# Stepwise replacements in an antibody against a putative Se/S carrier domain

The target was a putative Se/S carrier protein-like domain-containing protein from Holophagaceae, possibly just one domain of it: MLLLATYPSTHAALRAEQRLKAAGFAVDLIPVPRQIRSSCGFCLLVETAGTEGPVRDSGPEGLWTVLDPLPGNPRRRYEPHP

The starting binder was an antibody Fv, numbered sequentially along each chain: VH: QVQLVQSGAEVKKPGSSVKVSCKASGGSFDDLIISWVRQAPGQGLEWMGWIVPLTGTTNYAQKFQGRVIITADESSNTAYMELNSLKSEDTAVYYCAKLTPYYDGDSGYYNIHALDIWGQGTMVTVSS VL: DIVLTQTPLSLPVSLGDQASISCRSSQSLEDSDVDIYLHWYLQKPGQSPKLLIYKDSIRFSGVPDRFSGSGSGTDFTLKISRVEAEDLGVYFCSQVDEKLRTTFGAGTKLELK

The predicted pose of the binder on its target:
Amino acid sequence: MLLLATYPSTHAALRAEQRLKAAGFAVDLIPVPRQIRSSCGFCLLVETAGTEGPVRDSGPEGLWTVLDPLPGNPRRRYEPHP
Amino acid sequence: QVQLVQSGAEVKKPGSSVKVSCKASGGSFDDLIISWVRQAPGQGLEWMGWIVPLTGTTNYAQKFQGRVIITADESSNTAYMELNSLKSEDTAVYYCAKLTPYYDGDSGYYNIHALDIWGQGTMVTVSS
Amino acid sequence: DIVLTQTPLSLPVSLGDQASISCRSSQSLEDSDVDIYLHWYLQKPGQSPKLLIYKDSIRFSGVPDRFSGSGSGTDFTLKISRVEAEDLGVYFCSQVDEKLRTTFGAGTKLELK
């Protein structure tokens, strides 16, 4: 499962990336997608393989499930993740 | 404001390695992303990769994956680019540059990313 | 991956001429989930590149108003209304993608006839 996590600051996002990588997650630092509101311009894409506790513990201000694009549209879709 | 000062010119033999330094001064190092770009004589600009000095996270251009190692020392505000297995085609000026997010009034975020501050460049000559 | 194609590669001018430089993207910059913008850099002889225009059309601090940028999607243009000697050098278009990777056009050399 691919999650997108937003953070309250650039510093928080970078520290979260460091922590999640050290815990063995595949993590990408990316700009915040235009569909999503965040306190800073960076966010994390995290592949969880069903283990999302460390992502929640990293201090995100928001979480989204990343969905595959619909046929004929190259853009990813995002749904709020409880 | 932030200034980037690079190490001096180097002459290297094929098969050796070079490590270029880039020291940031006049601002915070903690939230920077430092990019490395090279330019062969008479040629264009070629992005090599970046580092987040705070965390050590890197992203390398595919062409340089396996040959480039970008590191940072937060205590000295210095980033480093090491290029291994040098060939004559690696003769170039190597630049560090700051990747900076600018405020975008349309989106409300700092999501306009540009290389706004560049080091002076380091000439690396690879010759037998 | 996005490829930026600049034309012309060499642009000979006389001082006072209007100059126009084109940059074409292999993919629309508007197709990404992330806002991707085109930037322009000027590298004067013997100097580091310097940011000239960002977000397609916004002049960087200290850049004279004779420089203007325009375009969207795949086609972008840099114009100089009246070329001065200090404007000579190589102009690069550039973008930063959704993974924060930078690409550059091959450059356009603005030089005297």

The site combined a helical face, including target Leu14, Arg15, Glu17 and Gln18, a strand patch around Pro31 and Phe42, and loops carrying Arg34, Arg37 and Arg75. The heavy chain covered the helix, the light chain met Arg34 and Arg75, and both shared the strand patch.

All structures and binding outcomes here were computed, and none was tested experimentally. Each step altered the incumbent, meaning the best design so far, and was compared with it.

## Step 1: heavy Ser107Asp

For heavy Ser107Asp, binding probably persisted unchanged. This CDR-H3 serine had hydrogen-bonded to target Arg37 through backbone, whereas aspartate only grazed it, and heavy Tyr109 stopped resting against target Ser38. Placing an acid near the arginine yielded no salt bridge, and the incumbent stayed.

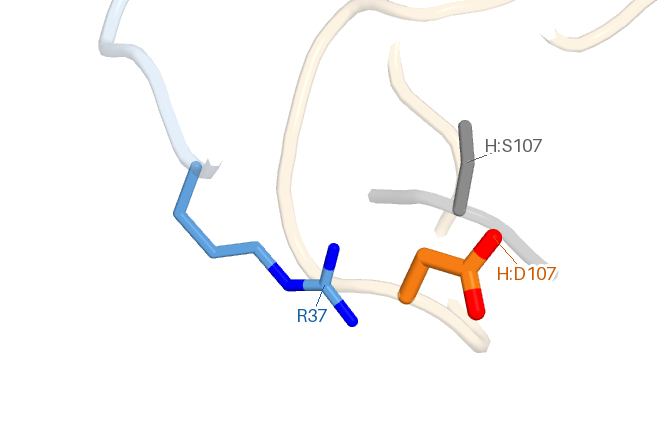
Heavy Ser107Asp beside target Arg37, with the old side chain gray, the new one orange and target residues blue. In every panel, a dashed line is a polar contact in that particular model; the discussion ignores those that don't recur across predictions.

## Step 2: light Leu100Arg

Under light Leu100Arg, the predicted interface became weaker. The CDR-L3 leucine had nestled against target Leu29, Pro31 and Phe42, and the variant could not be placed reliably. A charge probably suited this nonpolar patch poorly, and leucine remained.

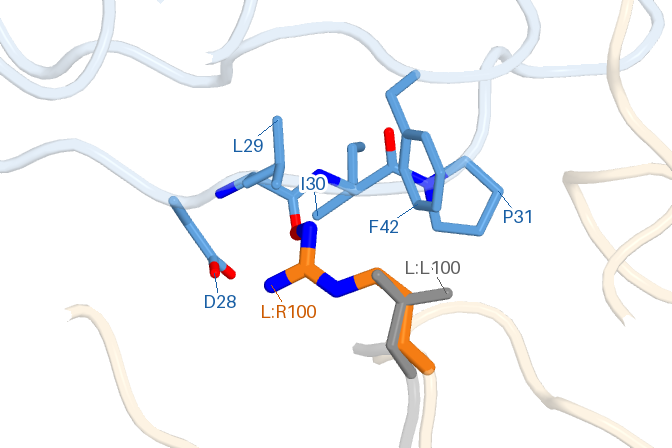
Light Leu100Arg near target Leu29, Pro31 and Phe42.

## Step 3: heavy Leu54Phe and Tyr109Met, light Asp31Glu and Asp33Gln

Introducing these four replacements decreased predicted affinity. Heavy Leu54 had lain against target Leu14 and Arg15, and heavy Tyr109 against Arg37 and Ser38. In CDR-L1, light Asp31 had only brushed target Arg75, but light Asp33 had touched it and hydrogen-bonded to Arg34, Arg76 and Tyr78. The discarded variant had no dependable binding position, and no single replacement could be blamed.

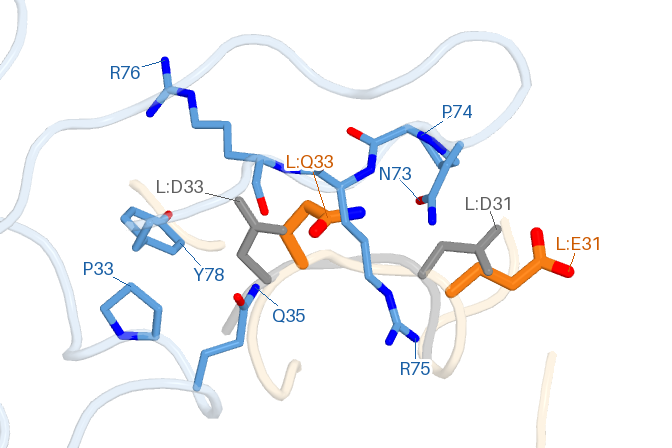
Light Asp33Gln and Asp31Glu, overlaid on the incumbent's pose near target Arg75, Arg76 and Tyr78.

## Step 4: heavy Tyr109Phe, light Asp31Tyr, Asp33Glu and Leu100Lys

Predicted binding by this variant trailed the incumbent's, and its placement was uncertain. It removed the heavy Tyr109 hydroxyl, the likely partner of the target Ser38 backbone, enlarged two CDR-L1 residues and put a charge at the nonpolar patch. Any of these could have mattered, and none was kept.

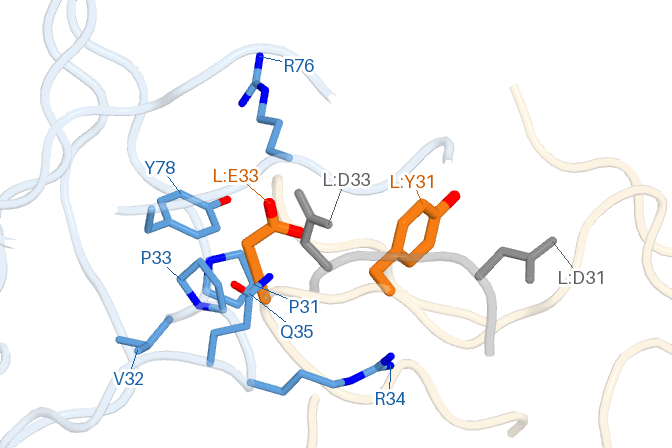
Light Asp33Glu and Asp31Tyr, overlaid on the incumbent's pose near target Arg34, Arg76 and Tyr78.

## Step 5: heavy Val52Ile, Gly108Tyr and Tyr109Gly, light Glu98Pro

The computed call for this set was essentially no change. Heavy Ile52 met target Leu14 as valine had, and light Pro98 stayed at the fringe of target Ile30 and Pro31. Heavy Gly109 gave up most of tyrosine's contact, but the new heavy Tyr108 leaned on target Arg37, perhaps compensating.

Elsewhere, heavy Tyr110 reached target Ser39, heavy Thr57 lost its bond to Glu17, and hydrogen bonding to Arg34 shifted from light Ser32 and Asp33 to light Tyr37. The incumbent stayed.

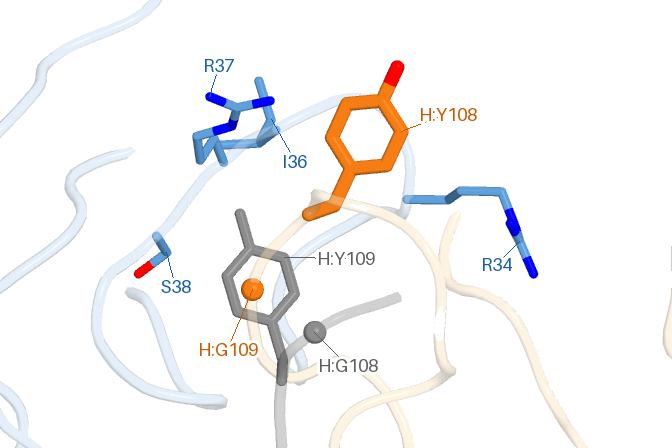
Heavy Tyr109Gly and Gly108Tyr near target Arg37 and Ser38.

## Step 6: light Asp33Leu

What light Asp33Leu did, in the prediction, was reduce binding, leaving no trustworthy arrangement of the complex. Leucine resembles aspartate in shape, but its side chain cannot accept the hydrogen bonds offered around target Arg76 and Tyr78, a plausible cost. Aspartate was retained.

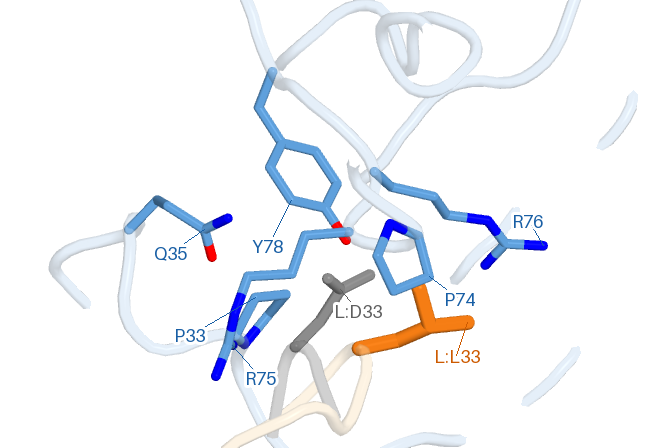
Light Asp33Leu near target Arg75, Arg76 and Tyr78.

## Step 7: light Glu98Met

For light Glu98Met, binding probably deteriorated, and the variant, which could not be positioned with confidence, was dropped. This CDR-L3 glutamate had only skimmed target Ile30 and Pro31, so the contacts did not explain the result.

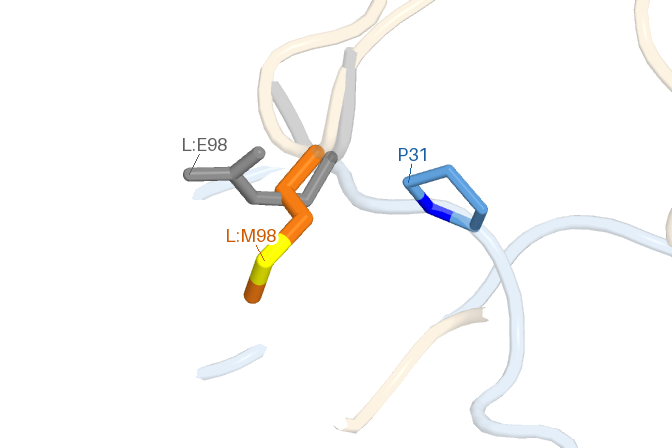
Light Glu98Met beside target Pro31.

## Step 8: heavy Asp31Tyr, Thr57Asp and Tyr109Glu, light Ser32Asp

Under these replacements, the modelled interface weakened and its geometry became uncertain. Heavy Asp31 had lightly touched target Thr10, His11 and Leu14, and light Ser32 had a backbone hydrogen bond to Arg34. Heavy Thr57 had bonded to target Glu17, which aspartate might repel, and heavy position 109 lost its ring. These effects could not be separated, and the set was discarded.

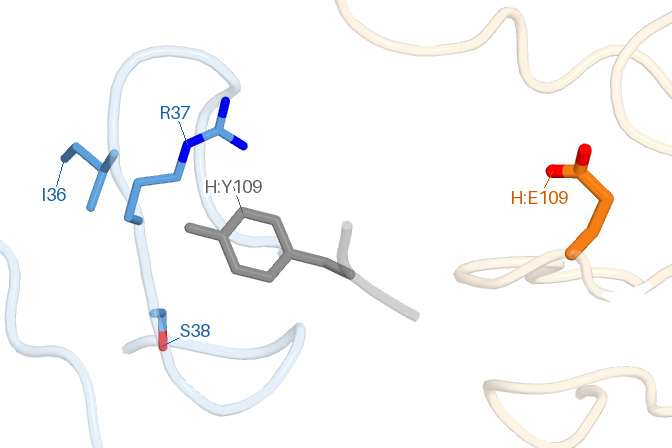
Heavy Tyr109Glu, overlaid on the incumbent's pose near target Arg37 and Ser38.

## Step 9: light Asp33Glu

Introducing light Asp33Glu alone lowered predicted affinity and gave no reliable pose. Glutamate preserves the charge but reaches one carbon farther. Together with the leucine result, this suggested that the spot beside target Arg75 and Tyr78 needed both aspartate's polarity and its short length. Aspartate stayed.

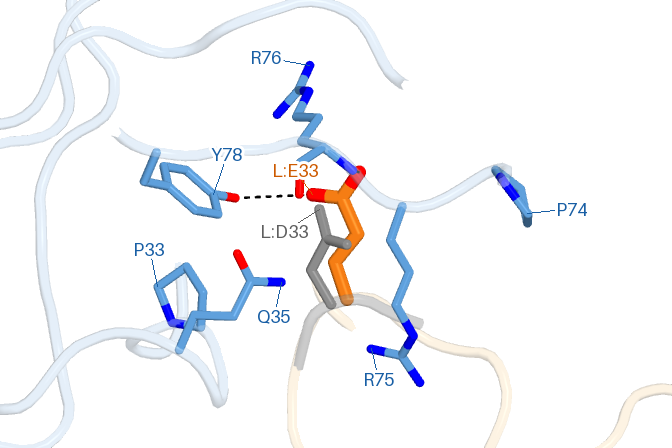
Light Asp33Glu near target Arg75, Arg76 and Tyr78.

## Step 10: heavy Thr55Ser

Predicted binding by heavy Thr55Ser far surpassed the incumbent's. In CDR-H2, serine kept threonine's contact with target Gln18 and added a hydrogen bond to Glu17, while heavy Tyr109 gained contact with target Val32. Shedding the methyl group may have let the hydroxyl turn toward the carboxylate. This variant became the incumbent.

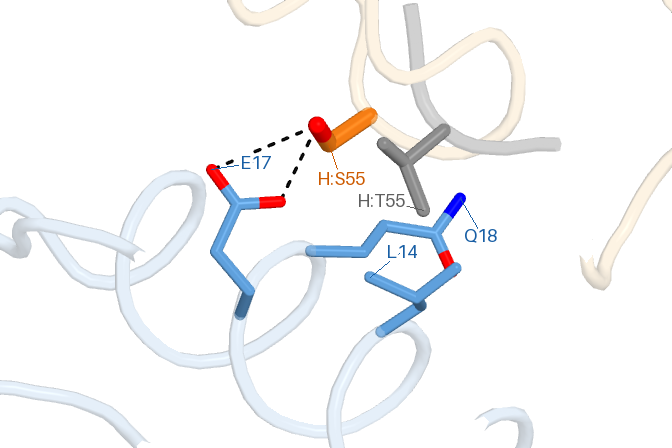
Heavy Thr55Ser near target Leu14, Glu17 and Gln18.

## Step 11: heavy Asp30Ser

The computed call for heavy Asp30Ser was no real change. The CDR-H1 aspartate had formed a salt bridge with target Arg15, while serine merely brushed Leu14. The bridge apparently contributed little, as often happens when water competes for charges. The incumbent was kept.

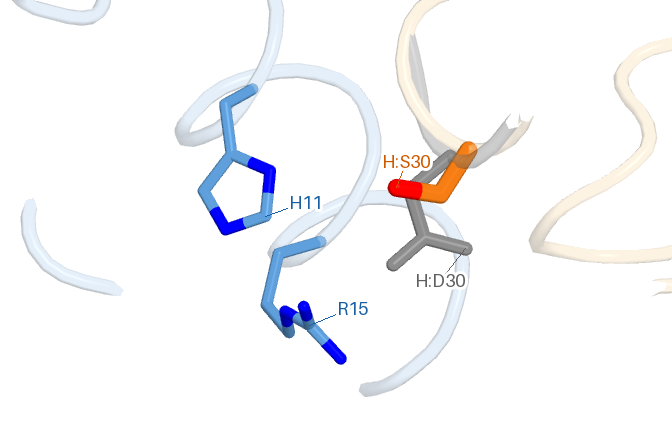
Heavy Asp30Ser near target His11 and Arg15.

## Step 12: heavy Asp30Glu, Ile33Phe and Tyr109Phe, light Asp33Met

What these replacements did was sharply reduce predicted binding, with no credible placement. Heavy Ile33 had touched both target Leu14 and Phe42, where a ring might crowd, and light Asp33 lost its carboxylate. Heavy Asp30, paired with target Arg15, grew longer, and heavy Tyr109, against Val32 and Ser38, lost its hydroxyl. The cause was not isolated, and nothing was carried forward.

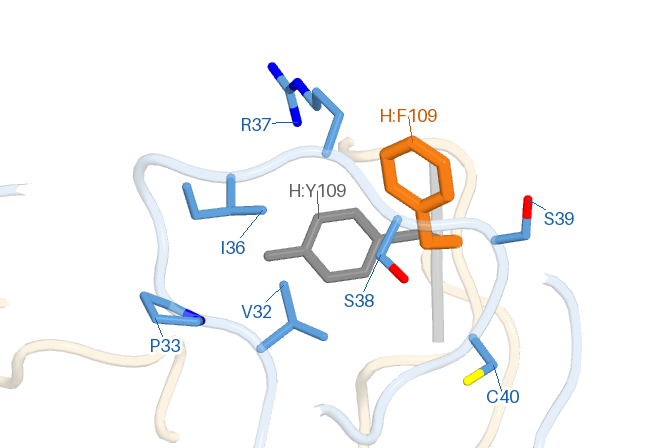
Heavy Tyr109Phe near target Val32, Arg37 and Ser38.

## Step 13: heavy Leu54Tyr

For heavy Leu54Tyr, binding probably deteriorated greatly. Tyrosine kept leucine's contacts with target Leu14, Arg15 and Gln18, and heavy Thr57 came to rest against Glu17. However, heavy Asp30 lost its bridge to target Arg15, and heavy Asp31 its hydrogen bond to His11. The bulkier ring may have disturbed CDR-H1, although the bridge, dispensable in step 11, hardly explained so large a drop. Leucine remained.

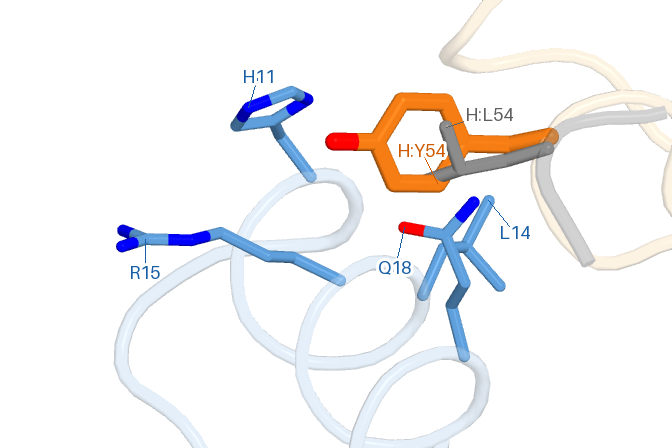
Heavy Leu54Tyr near target His11, Leu14, Arg15 and Gln18.

## Step 14: heavy Asp30Ser, Pro101Ala and Gly105Ser, light Asp97Asn

Under this combination, the predicted interface became stronger. Heavy Ser30 again gave up the salt bridge, and heavy Ala101 lay against target Phe42 as proline had. Heavy position 105 still had no steady target contact, light position 97 still grazed target Pro31, and heavy His113 lost contact with target Gly41.

These contacts did not explain the gain. Heavy Asp30Ser had been neutral alone, and the others were not tested singly. All four entered the incumbent.

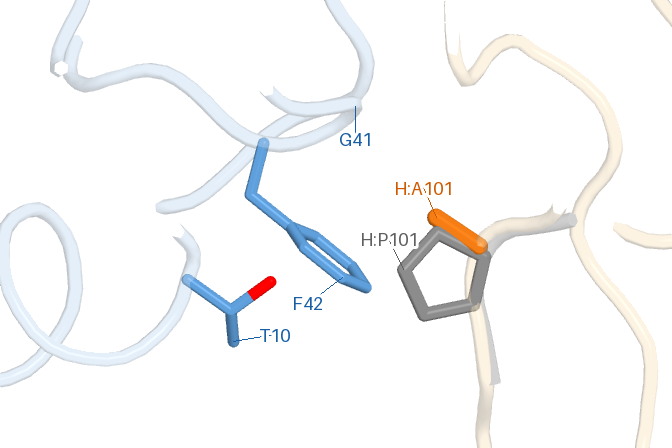
Heavy Pro101Ala near target Thr10, Gly41 and Phe42.

## Step 15: heavy Ala114Leu

Introducing heavy Ala114Leu increased predicted affinity. Neither residue touched the target steadily, but heavy Ala101 gained contact with target Gly41, while light Val34 lost a backbone hydrogen bond to Arg34. Leucine may have acted indirectly by supporting CDR-H3, and it was kept.

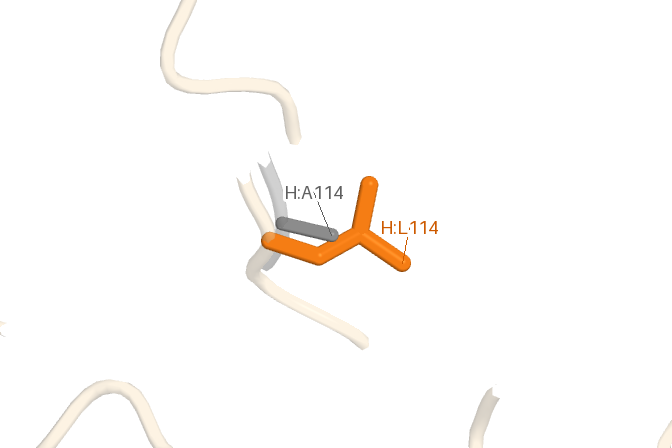
Heavy Ala114Leu, with no target residue close enough to be drawn.

## The resulting design

The best design overall carried heavy Asp30Ser, Thr55Ser, Pro101Ala, Gly105Ser and Ala114Leu, plus light Asp97Asn. Its interface was modelled with confidence, and its predicted binding far exceeded that of the start.

Its sequence was: VH: QVQLVQSGAEVKKPGSSVKVSCKASGGSFSDLIISWVRQAPGQGLEWMGWIVPLSGTTNYAQKFQGRVIITADESSNTAYMELNSLKSEDTAVYYCAKLTAYYDSDSGYYNIHLLDIWGQGTMVTVSS VL: DIVLTQTPLSLPVSLGDQASISCRSSQSLEDSDVDIYLHWYLQKPGQSPKLLIYKDSIRFSGVPDRFSGSGSGTDFTLKISRVEAEDLGVYFCSQVNEKLRTTFGAGTKLELK

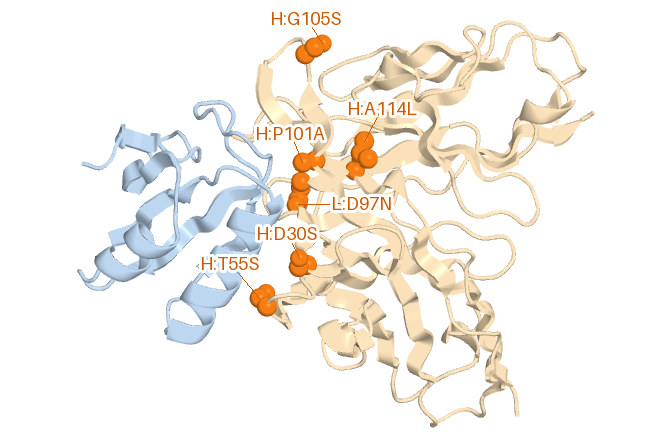
The whole final complex, with the target pale blue, the binder pale orange and side chains differing from the start as orange spheres.

## What the predictions favored for this target

On the helix, the predictions favored aliphatic heavy Ile33, Val52 and Leu54 against target Leu14, bordered by small polar residues. Heavy Ser55 and Thr57 hydrogen-bonded to target Glu17 and Lys21, and heavy Ser30 and Asp31 to His11. Serine at heavy 55 gave the clearest predicted gain.

Target Pro31 and Phe42 were best served by nonpolar light Leu100, with heavy Ala101 and His113 alongside and heavy Leu114 away from the contact surface. The basic loops suited short acids, with light Asp33 beside target Arg75 and Tyr78, and light Asp35 bridging to Arg34. Heavy Tyr109 covered target Arg37, though a neighboring tyrosine seemed able to stand in.

The predictions argued against a positive charge at light 100, a longer or nonpolar residue at light 33, methionine at light 98 and a bulky ring at heavy 54.